# Reading a Nanobody Interface on a DUF4259 Domain

A phenylalanine sits in the middle of this binding site, and much of the binder gathers around it. It is greasy and aromatic, but its neighbors on the target include acids, bases and a glutamine. A binder here has to satisfy both characters at once.

## The site and the starting binder

The target is a DUF4259 domain-containing protein from Gammaproteobacteria. The binder is a nanobody, a single antibody domain that makes contact mainly through three loops, CDR1, CDR2 and CDR3. Every structure and every binding outcome below is a computer prediction; none has been measured.

Target sequence: MAMGTWSFGNFDNDDAADHIAEIGQQLIGQIKEIIANDSKLEPDEPESAIVLCNMEILCCLVDGIKTRDVFLPLGPLPTGDTVKQWKEKYLTIWDSYIDGLAPDKEYKQLRRQIISETFDRFLFLVSYRESA

Starting binder sequence: QVQLQESGGGLVQPGGSLRLSCAASGFTDSIWGMRWYRQAPGEEREFVAFIFVLEGSTNYADSVKGRFTISRDNGKNTLYLQMNSLKPEDTAVYFCVALYLFSSDSWGQGTQVTVSS

The two are predicted to dock like this:
């Protein structure tokens, strides 16, 4: 038995598990830091995009990296209630600032839908991990 | 994978109503959202409605807002689309879609809705 190895995939060992957990915590840490600063959530600030990108990346990692009978170890995830609070704060700020950017009506509607669904998919991910 | 079975399509007069059903059977454990799409001949597929499975929050295309209602039966994983005040431009094949967290999205076969006098 190799030290902390349980199969032959790239992510089936302790070193890989530690590595992906660090990546997961870095992505989550960026979300937390940015959401804590209201001015960074304004729609034309680059950091507001990072929040959405990181949630999608986390979902993609869980979808794309399979380990035998083990969920991908991303480290501690925020609670479902926390993600709901993040969504409400993000959309409140987005709604209050987006018209100042003079968006097309269709863009505004479709973009808001995508933002909302990005939070919903991530909310499902953290809630699924809690019930597992 | 989930198997999606759609029903309820048909021919209806303008101003009429239809209720589409989409029964989901099989593995539904990681479905986080469900959608209706539609596609008219010679056009690209168009988003119609979305529902989030945990909280039931919904989104609609502007073209159907106030006329269509997406809902689901919590106990049976059945998705519905109530379509009221139908117009000729609603004529399309309607598709039910299940959005998986861990897998490719699953699509139903589509059901034809025709709004004509």
């Amino acid at each position: 038995m190799a030290m902390g190895t349980w199969s032959f995939g790239n992510f089936d060992n302790d070193d890989a598990a530690d590595h992906i957990a660090e990546i997961g915590q870095q992505l989550i840490g960026q979300i937390k830091e940015i959401i804590a600063n209201d001015s960074k959530l304004e729609p034309d600030e680059p950091e507001s995009a990072i929040v959405l990108c990181n949630m999608e990346i986390l979902c993609c990692l869980v979808d794309g990296i399979k380990t035998r009978d083990v969920f991908l170890p991303l480290g501690p995830l925020p609670t479902g209630d926390t993600v709901k609070q993040w969504k409400e704060k993000y959309l409140t700020i987005w709604d209050s600032y987006i018209d100042g950017l003079a968006p097309d009506k269709e863009y505004k509607q479709l973009r808001r839908q995508i933002i909302s669904e990005t939070f919903d998919r991530f909310l499902f991910l953290v809630s699924y991990r809690e019930s597992a | 994978q989930v198997q999606l079975q759609e029903s309820g399509g048909g021919l209806v007069q303008p101003g009429g109503s239809l209720r589409l059903s989409c029964a989901a059977s099989g593995f539904t454990d990681s479905i986080w959202g469900m959608r209706w799409y539609r596609q008219a001949p010679g056009e690209e597929r168009e988003f119609v409605a979305f529902i989030f499975v945990l909280e039931g929050s919904t989104n609609y295309a502007d073209s159907v807002k106030g006329r269509f209602t997406i809902s689901r039966d919590n106990g049976k994983n059945t998705l519905y689309l109530q379509m009221n005040s139908l117009k000729p431009e609603d004529t399309a094949v309607y598709f039910c879609v299940a959005l998986y967290l861990f897998s490719s999205d699953s699509w139903g076969q589509g059901t034809q809705v025709t709004v004509s006098s």

Residues are numbered sequentially along each chain as shown, not by an antibody scheme. The central phenylalanine is the target's Phe124. In the starting model, the binder's Trp32 (CDR1), Phe52, Val53 and Leu54 (CDR2) and Leu101 (CDR3) all pack against it. Around this greasy center lie two charge pairs: the binder's Arg35 with the target's Glu117, and the binder's Glu55 with the target's Lys84. At the far edge, the binder's Phe102 reaches the target's Val62 and Tyr128.

Each mutant below carries two edits, made on the best design so far. Pause after the edits are named and guess what the prediction will be.

## CDR2 along the target helix

The first mutant combines Phe50 to Tyr in CDR2 with Leu99 to Gly in CDR3. Against the starting design, it wins on predicted affinity and becomes the best design so far. Phe50 packs on the target's Glu117. Tyr50 keeps that contact, adds packing on Gln113 and forms a hydrogen bond to Asp120. Tyrosine's hydroxyl plausibly suits this polar patch better than a bare ring. Residue 99 has no steady target contact before or after, though its share in the result is not isolated.

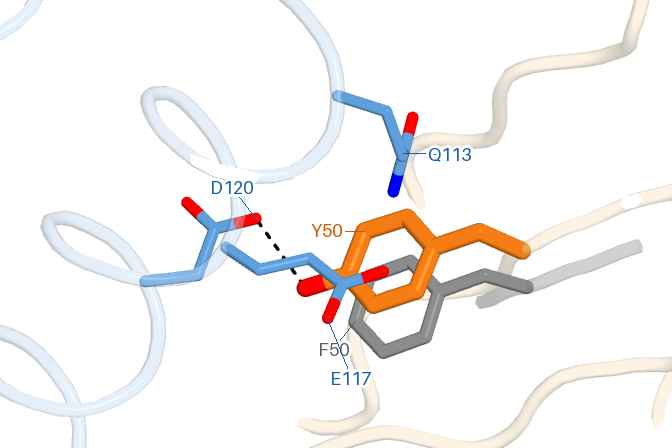
Phe50 to Tyr, with the old side chain in gray, the new one in orange and the target's Gln113, Glu117 and Asp120 in blue. Dashes in these pictures mark polar contacts in a single prediction; the text goes by what most predictions agree on, which may be fewer bonds.

The next mutant pairs Asn59 to Ile in CDR2 with Leu101 to Tyr in CDR3. It yields a binder predicted to grip the target much less firmly than the best design so far, which stays unchanged. Before the edits, Asn59 hydrogen-bonds to the target's Gln113, and Leu101 packs on Phe124, Leu125 and Tyr128. The model cannot place the mutant reliably, so its new contacts can't be read. One likely factor is that isoleucine's side chain cannot replace asparagine's hydrogen bond, but the two edits are not separated.

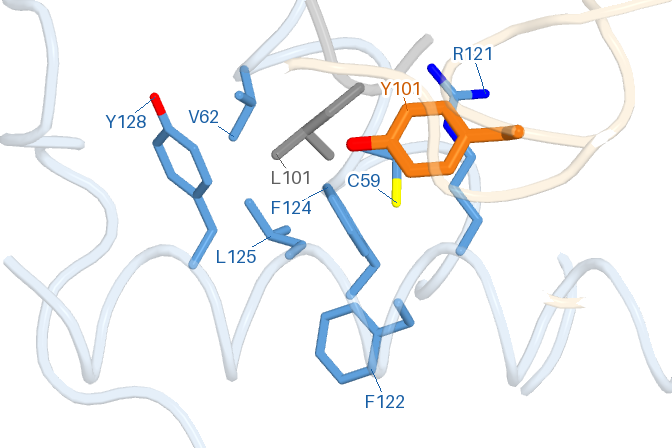
Leu101 to Tyr, laid onto the earlier design's pose, near the target's Phe124, Leu125 and Tyr128.

Now take Val53 to Thr with Gly56 to Asp, both in CDR2. If these edits are made, binding to the target is likely to be better, and the mutant becomes the best design so far. The contacts say little about why. Thr53 makes only a marginal contact with the target's Phe124, where Val53 had no steady one, and residue 56 has no steady contact either way. The gain is predicted, but its cause remains open.

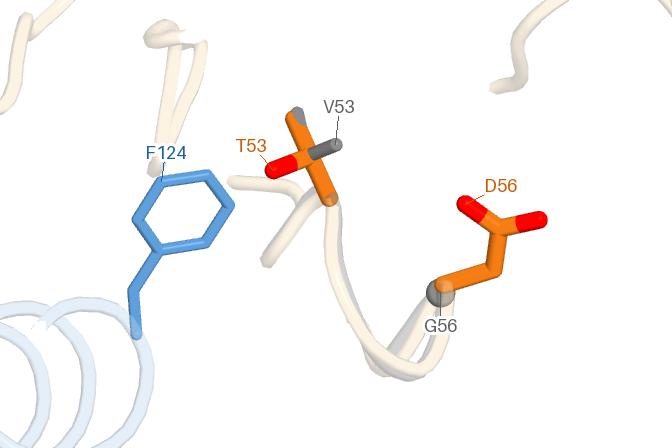
Val53 to Thr and Gly56 to Asp, with the target's Phe124.

Phe52 to Glu and Glu55 to Asp, again both in CDR2, likely disfavor complex formation, so the best design so far is kept. Phe52 packs on the target's Asp120, Leu123 and Phe124; Glu52 keeps only Asp120. Placing one negative charge beside another is a probable cost. Asp55 still forms the salt bridge with the target's Lys84, and the neighboring Leu54 picks up packing on Phe124, yet neither offsets the predicted loss.

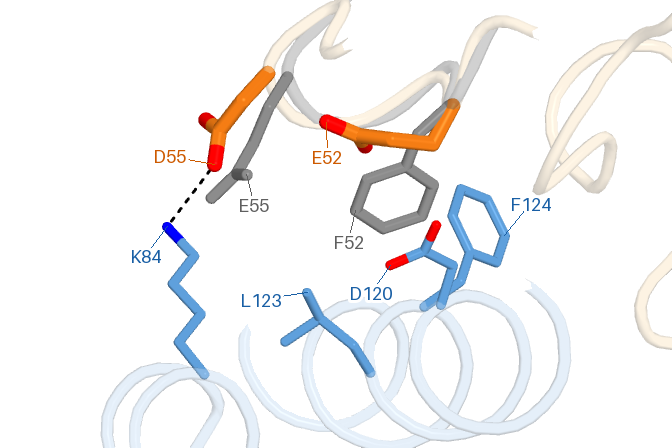
Phe52 to Glu and Glu55 to Asp, with the target's Lys84, Asp120, Leu123 and Phe124.

## CDR1 and CDR3 around the aromatic center

The next mutant joins Ser30 to Gly in CDR1 with Tyr100 to Val in CDR3. Against the best design so far, it wins on predicted affinity and takes over that role. The edited side chains do little directly: residue 30 only grazes the target's Phe124 before and after, and the slight contact of residue 100 moves from Arg121 to Asp63. Elsewhere, Arg35 now packs on Glu117 as well as pairing with its charge, and the backbone hydrogen bond to Asp63 passes from Ser103 to Phe102. These shifts accompany the gain but don't prove its cause.

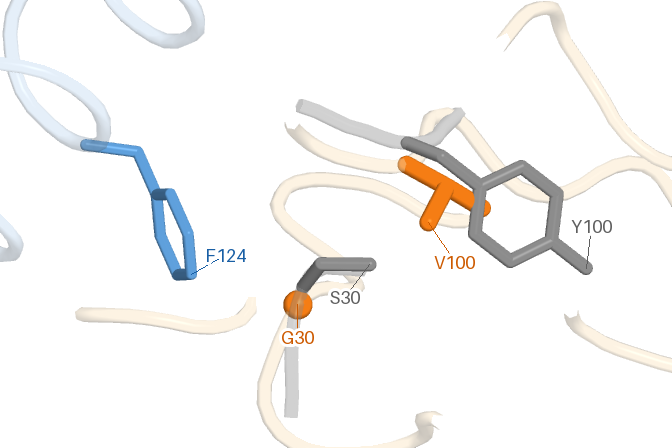
Ser30 to Gly and Tyr100 to Val, with the target's Phe124.

Tyr50 to Phe in CDR2 arrives with Asp105 to Asn in CDR3. The result is a binder that, compared with the best design so far, is predicted to grip the target less firmly, so it is not carried forward. Phe50 still packs on the target's Glu117 but loses Gln113 and Asp120, including the hydrogen bond to Asp120. The missing hydroxyl is the likely reason. Residue 105 has no steady contact in either model. Asn59 also loses its hydrogen bond to Gln113, and Asp62 its backbone hydrogen bond to Gln109.

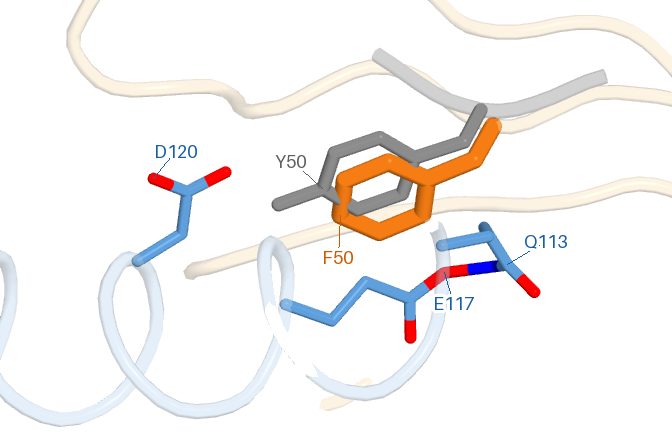
Tyr50 to Phe, with the target's Gln113, Glu117 and Asp120.

Next come Phe27 to Thr in CDR1 and Leu101 to Pro in CDR3. If they are made, binding to the target is likely to be much poorer, and the best design so far stands. Phe27 packs on the target's Tyr128, while Thr27 has no steady contact. Leu101 packs on Phe124, Leu125 and Tyr128, while Pro101 packs only on Asp63. Together the edits remove greasy surface from a greasy part of the site, a plausible reason for the drop, though their shares can't be divided.

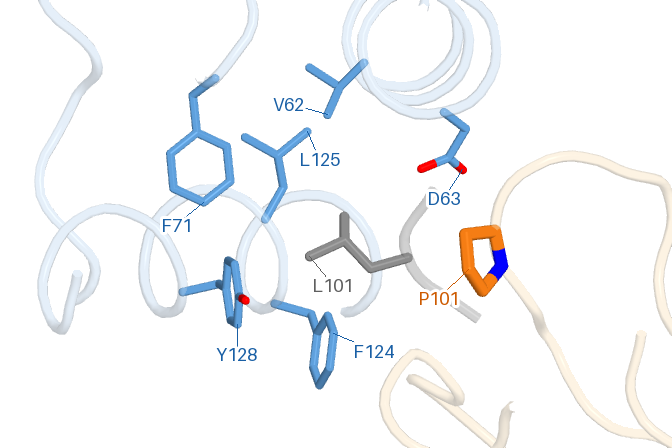
Leu101 to Pro, with the target's Asp63, Phe124, Leu125 and Tyr128.

The mutant with Trp32 to Asn and Arg35 to Tyr, both in CDR1, likely disfavors complex formation strongly. The best design so far is unchanged. Trp32 packs on the target's Glu117, Arg121 and Phe124, and Arg35 forms a salt bridge with Glu117. No reliable placement emerges for the mutant, so the new contacts are unknown. What is certain is that asparagine lacks tryptophan's broad aromatic surface and tyrosine lacks arginine's positive charge; either loss could contribute.

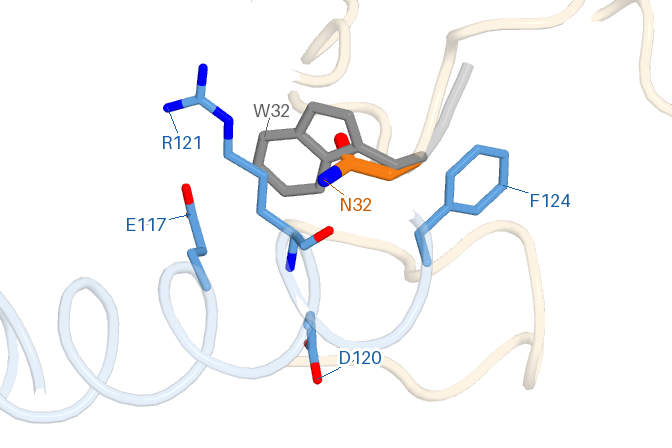
Trp32 to Asn, laid onto the earlier design's pose, with the target's Glu117, Asp120, Arg121 and Phe124.

Gly30 to Lys in CDR1 is combined with Tyr50 to Phe in CDR2. Against the best design so far, this variant loses on predicted affinity and is set aside. Lys30 gains a hydrogen bond to the target's Tyr128 and packs on it. Phe50, however, keeps only Glu117 and gives up Gln113 and Asp120. Trp32 and Arg35 also lose packing on Glu117, and Phe47 loses Leu110. The new lysine contacts apparently don't make up for the losses.

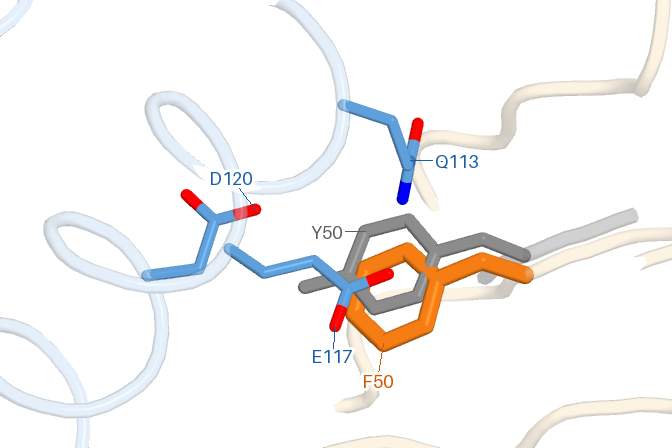
Tyr50 to Phe, with the target's Gln113, Glu117 and Asp120.

## The tip of CDR3

Asp29 to Trp in CDR1 and Phe102 to Gly in CDR3 yield a binder that, compared with the best design so far, is predicted to grip the target less firmly. The earlier design is kept. Trp29 now packs on the target's Tyr128, which Asp29 only grazed. Phe102 packs on Val62, Val70, Phe71 and Tyr128, and Gly102, having no side chain to offer, loses all of that. Its backbone still hydrogen-bonds to Asp63 and adds Lys66. The lost aromatic packing is the likeliest cost.

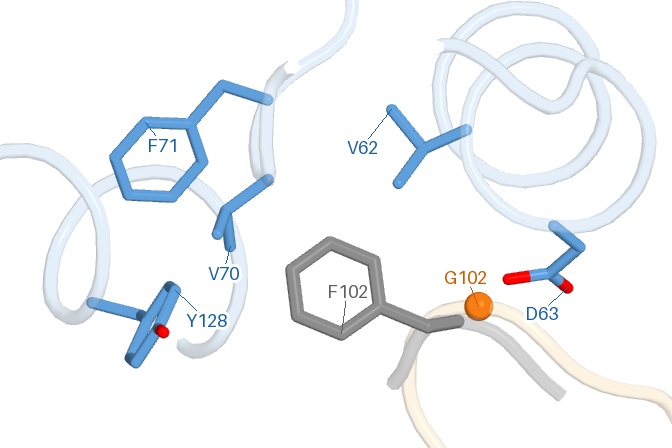
Phe102 to Gly, with the target's Val62, Asp63, Val70, Phe71 and Tyr128.

The following mutant has Leu101 to His and Ser103 to Val, both in CDR3. With these edits, binding to the target is likely to be much poorer, and the best design so far remains in place. This one teaches caution. His101 keeps packing on the target's Phe124 and Leu125, adds Cys59, Asp63 and Arg121, and forms hydrogen bonds to Asp63 and to the backbone of Arg121. It loses only Tyr128. Val103 loses a marginal contact with Asp63. The contact list doesn't explain the drop; a polar ring replacing a greasy side chain may be part of it.

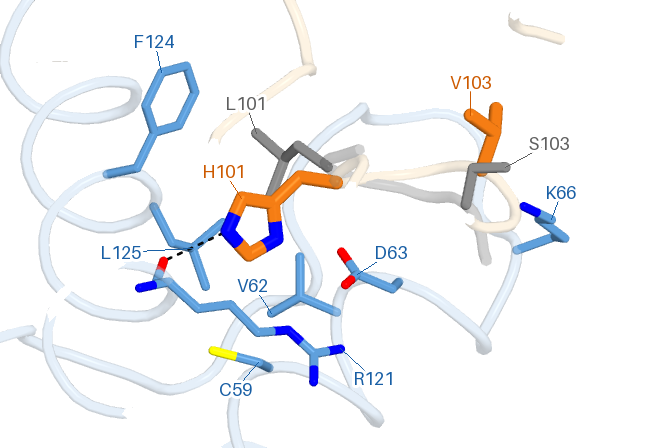
Leu101 to His and Ser103 to Val, with the target's Asp63, Arg121, Phe124 and Leu125.

Leu54 to Val in CDR2 and Phe102 to Asn in CDR3 likely disfavor complex formation strongly, and the mutant is not carried forward. Asn102 keeps the backbone hydrogen bond to the target's Asp63 but loses the packing on Val62, Val70, Phe71 and Tyr128. Val54 exchanges Leu123 for Phe124, and the neighboring Leu101 loses Leu125. A small polar side chain is a poor stand-in for an aromatic ring here, which probably matters, but the edit at 54 may contribute too.

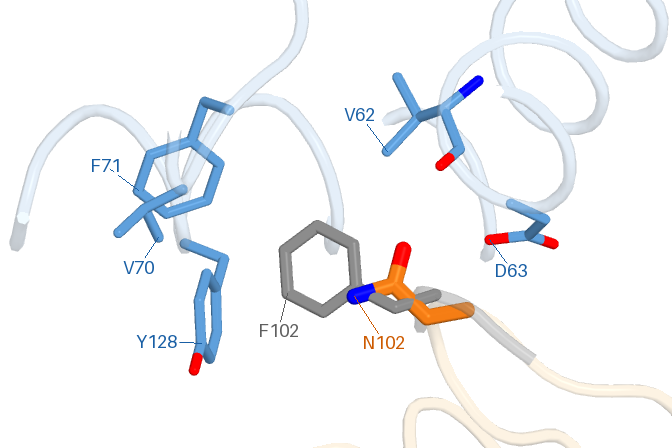
Phe102 to Asn, with the target's Val62, Asp63, Val70, Phe71 and Tyr128.

## The aromatic center and the charged rim

Trp32 to His in CDR1 is made together with Glu55 to Ile in CDR2. Against the best design so far, the variant loses heavily on predicted affinity and is dropped. His32 still packs on the target's Arg121 and Phe124 but loses Glu117. Ile55 carries no charge, so the salt bridge with Lys84 disappears. Arg35 also loses its packing on Glu117, and Asp62 its backbone hydrogen bond to Gln109. The lost charge pair is a plausible cost, alongside the smaller ring at 32.

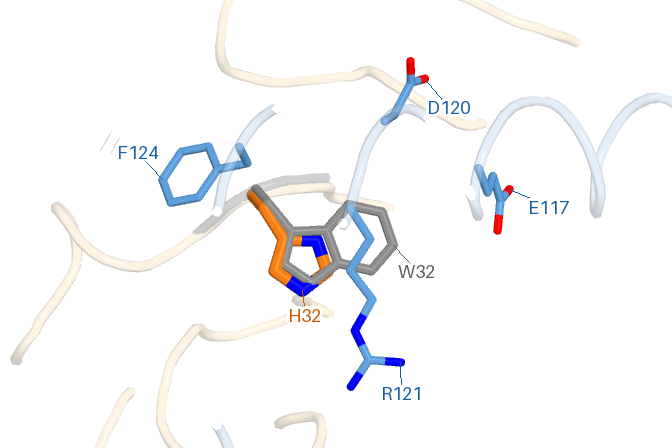
Trp32 to His, with the target's Glu117, Asp120, Arg121 and Phe124.

Phe52 to Val in CDR2 joins Ser103 to Leu in CDR3. The binder that results is predicted to grip the target much less firmly than the best design so far, which is retained. Phe52 packs on the target's Asp120 and Leu123, while the smaller Val52 reaches only Asp120. Leu103 makes the same marginal contact with Asp63 that Ser103 did. Lost greasy surface at 52 is the likelier reason, though the pair is tested only together.

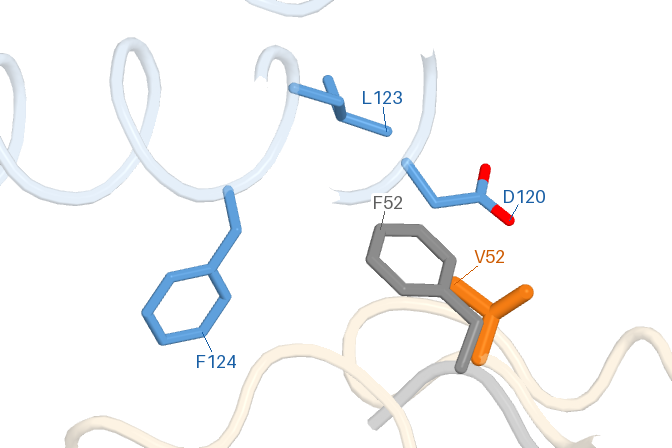
Phe52 to Val, with the target's Asp120, Leu123 and Phe124.

Phe52 to Arg and Leu54 to Thr are both CDR2 edits. If they are made, binding to the target is likely to be much poorer, and the best design so far holds. Previously both side chains pack on the target's Leu123, and Phe52 also touches Asp120. The mutant has no dependable modelled placement, so whether Arg52 pairs with that acid is unknown. Replacing two greasy side chains with a charged and a polar one probably weakens the fit to Leu123.

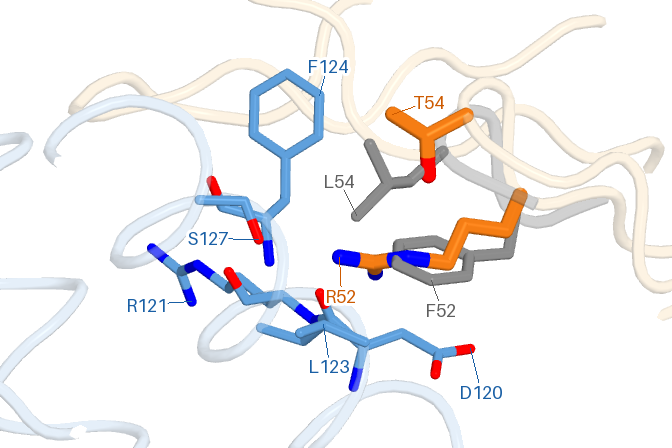
Phe52 to Arg and Leu54 to Thr, laid onto the earlier design's pose, with the target's Asp120, Leu123 and Phe124.

Phe52 to Tyr and Thr53 to Ser, also in CDR2, likely disfavor complex formation. The best design so far is kept. On paper Tyr52 looks attractive: it still packs on the target's Asp120 and Leu123, and its side chain adds hydrogen bonds to the backbone of Asp120 and Phe124. Ser53 keeps the same marginal contact with Phe124. Leu54, however, loses Leu123. That lost greasy contact may outweigh the added polar ones, although the contacts don't settle it.

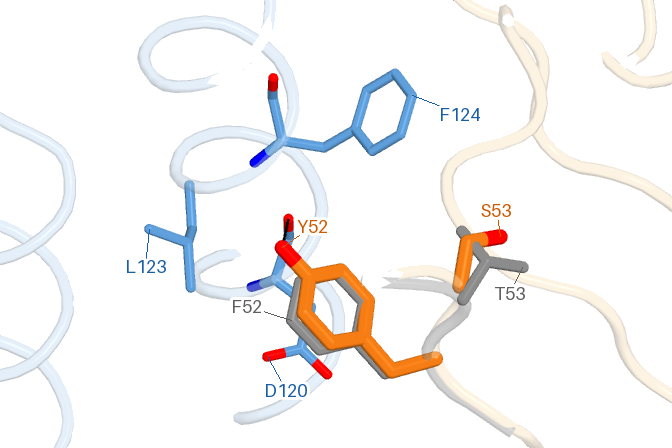
Phe52 to Tyr and Thr53 to Ser, with the target's Asp120, Leu123 and Phe124.

## The loop edges

Ile31 to Met in CDR1 is paired with Ser103 to Ala in CDR3. Against the best design so far, the variant about ties on predicted affinity, and the earlier design is kept. Residue 31 only grazes the target's Phe124, and residue 103 only grazes Asp63, before and after alike. Little contact changes, which fits the little change in the prediction.

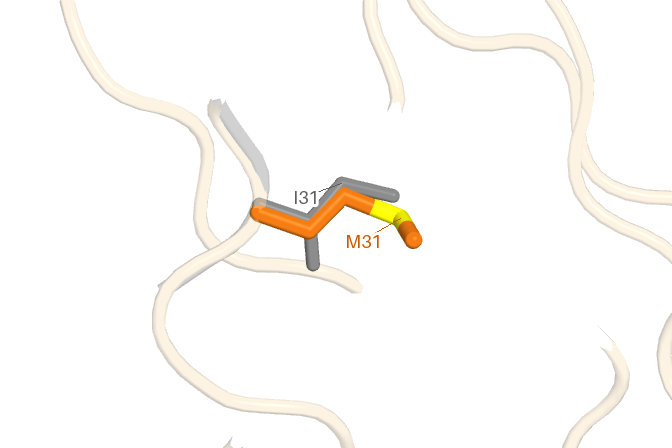
Ile31 to Met, with no target residue close enough to be drawn.

Tyr50 to Phe in CDR2 is combined with Ser103 to Leu in CDR3. This gives a binder that, compared with the best design so far, is predicted to grip the target less firmly, and it is not adopted. Phe50 again keeps Glu117 and loses Gln113 and Asp120 on the target, while residue 103 still makes only marginal contact with Asp63. Arg35 loses its packing on Glu117. Losing the tyrosine hydroxyl remains the likely reason.

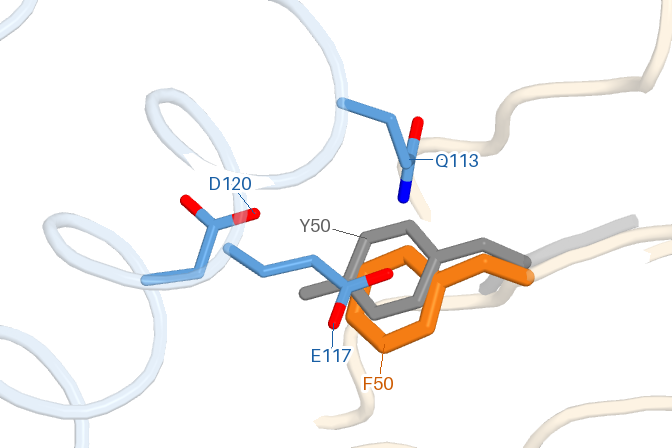
Tyr50 to Phe, with the target's Gln113, Glu117 and Asp120.

The overall best is therefore the mutant that introduced Gly30 and Val100, built on the earlier Tyr50, Gly99, Thr53 and Asp56. It is predicted to bind far better than the starting design.

Final binder sequence: QVQLQESGGGLVQPGGSLRLSCAASGFTDGIWGMRWYRQAPGEEREFVAYIFTLEDSTNYADSVKGRFTISRDNGKNTLYLQMNSLKPEDTAVYFCVAGVLFSSDSWGQGTQVTVSS

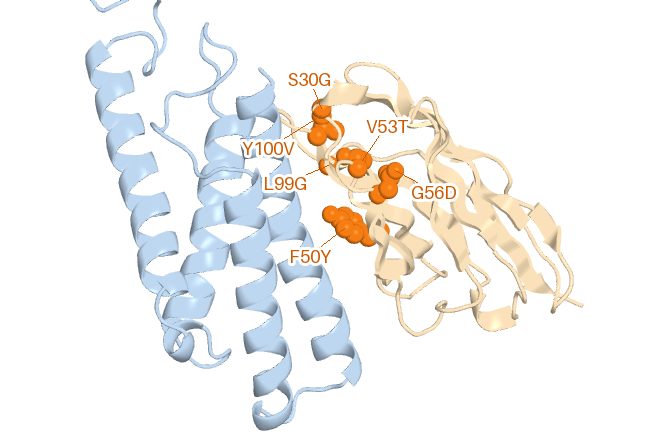
The whole final complex, with the target in pale blue, the binder in pale orange and the side chains that differ from the start as orange spheres.

## What this target wants from a binder

The predictions favor a greasy, aromatic core with polar and charged partners at its rim. Because edits came in pairs, most of these lessons carry some doubt.

Around the target's Phe124, Leu123 and Leu125, they favor Trp32, Phe52, Leu54 and Leu101 on the binder. Every replacement tried at these positions belongs to a mutant with a poorer prediction, including those that gained hydrogen bonds. Near the target's Val62, Phe71 and Tyr128, they favor an aromatic side chain at 102, since the backbone hydrogen bond to Asp63 survives in both poorer variants. Phe27 appears to help at Tyr128.

At the rim, Tyr50 suits the target's Gln113, Glu117 and Asp120; each return to Phe coincides with a poorer prediction, whatever its partner. Keeping Arg35 opposite Glu117, Glu55 opposite Lys84 and Asn59 beside Gln113 is also favored, on thinner evidence.

What to avoid, on these predictions, is a negative charge at 52 beside Asp120, small or polar substitutes in the greasy core, and trust in contact lists alone. The edges look more forgiving: Met31 and Ala103 together leave the prediction about level.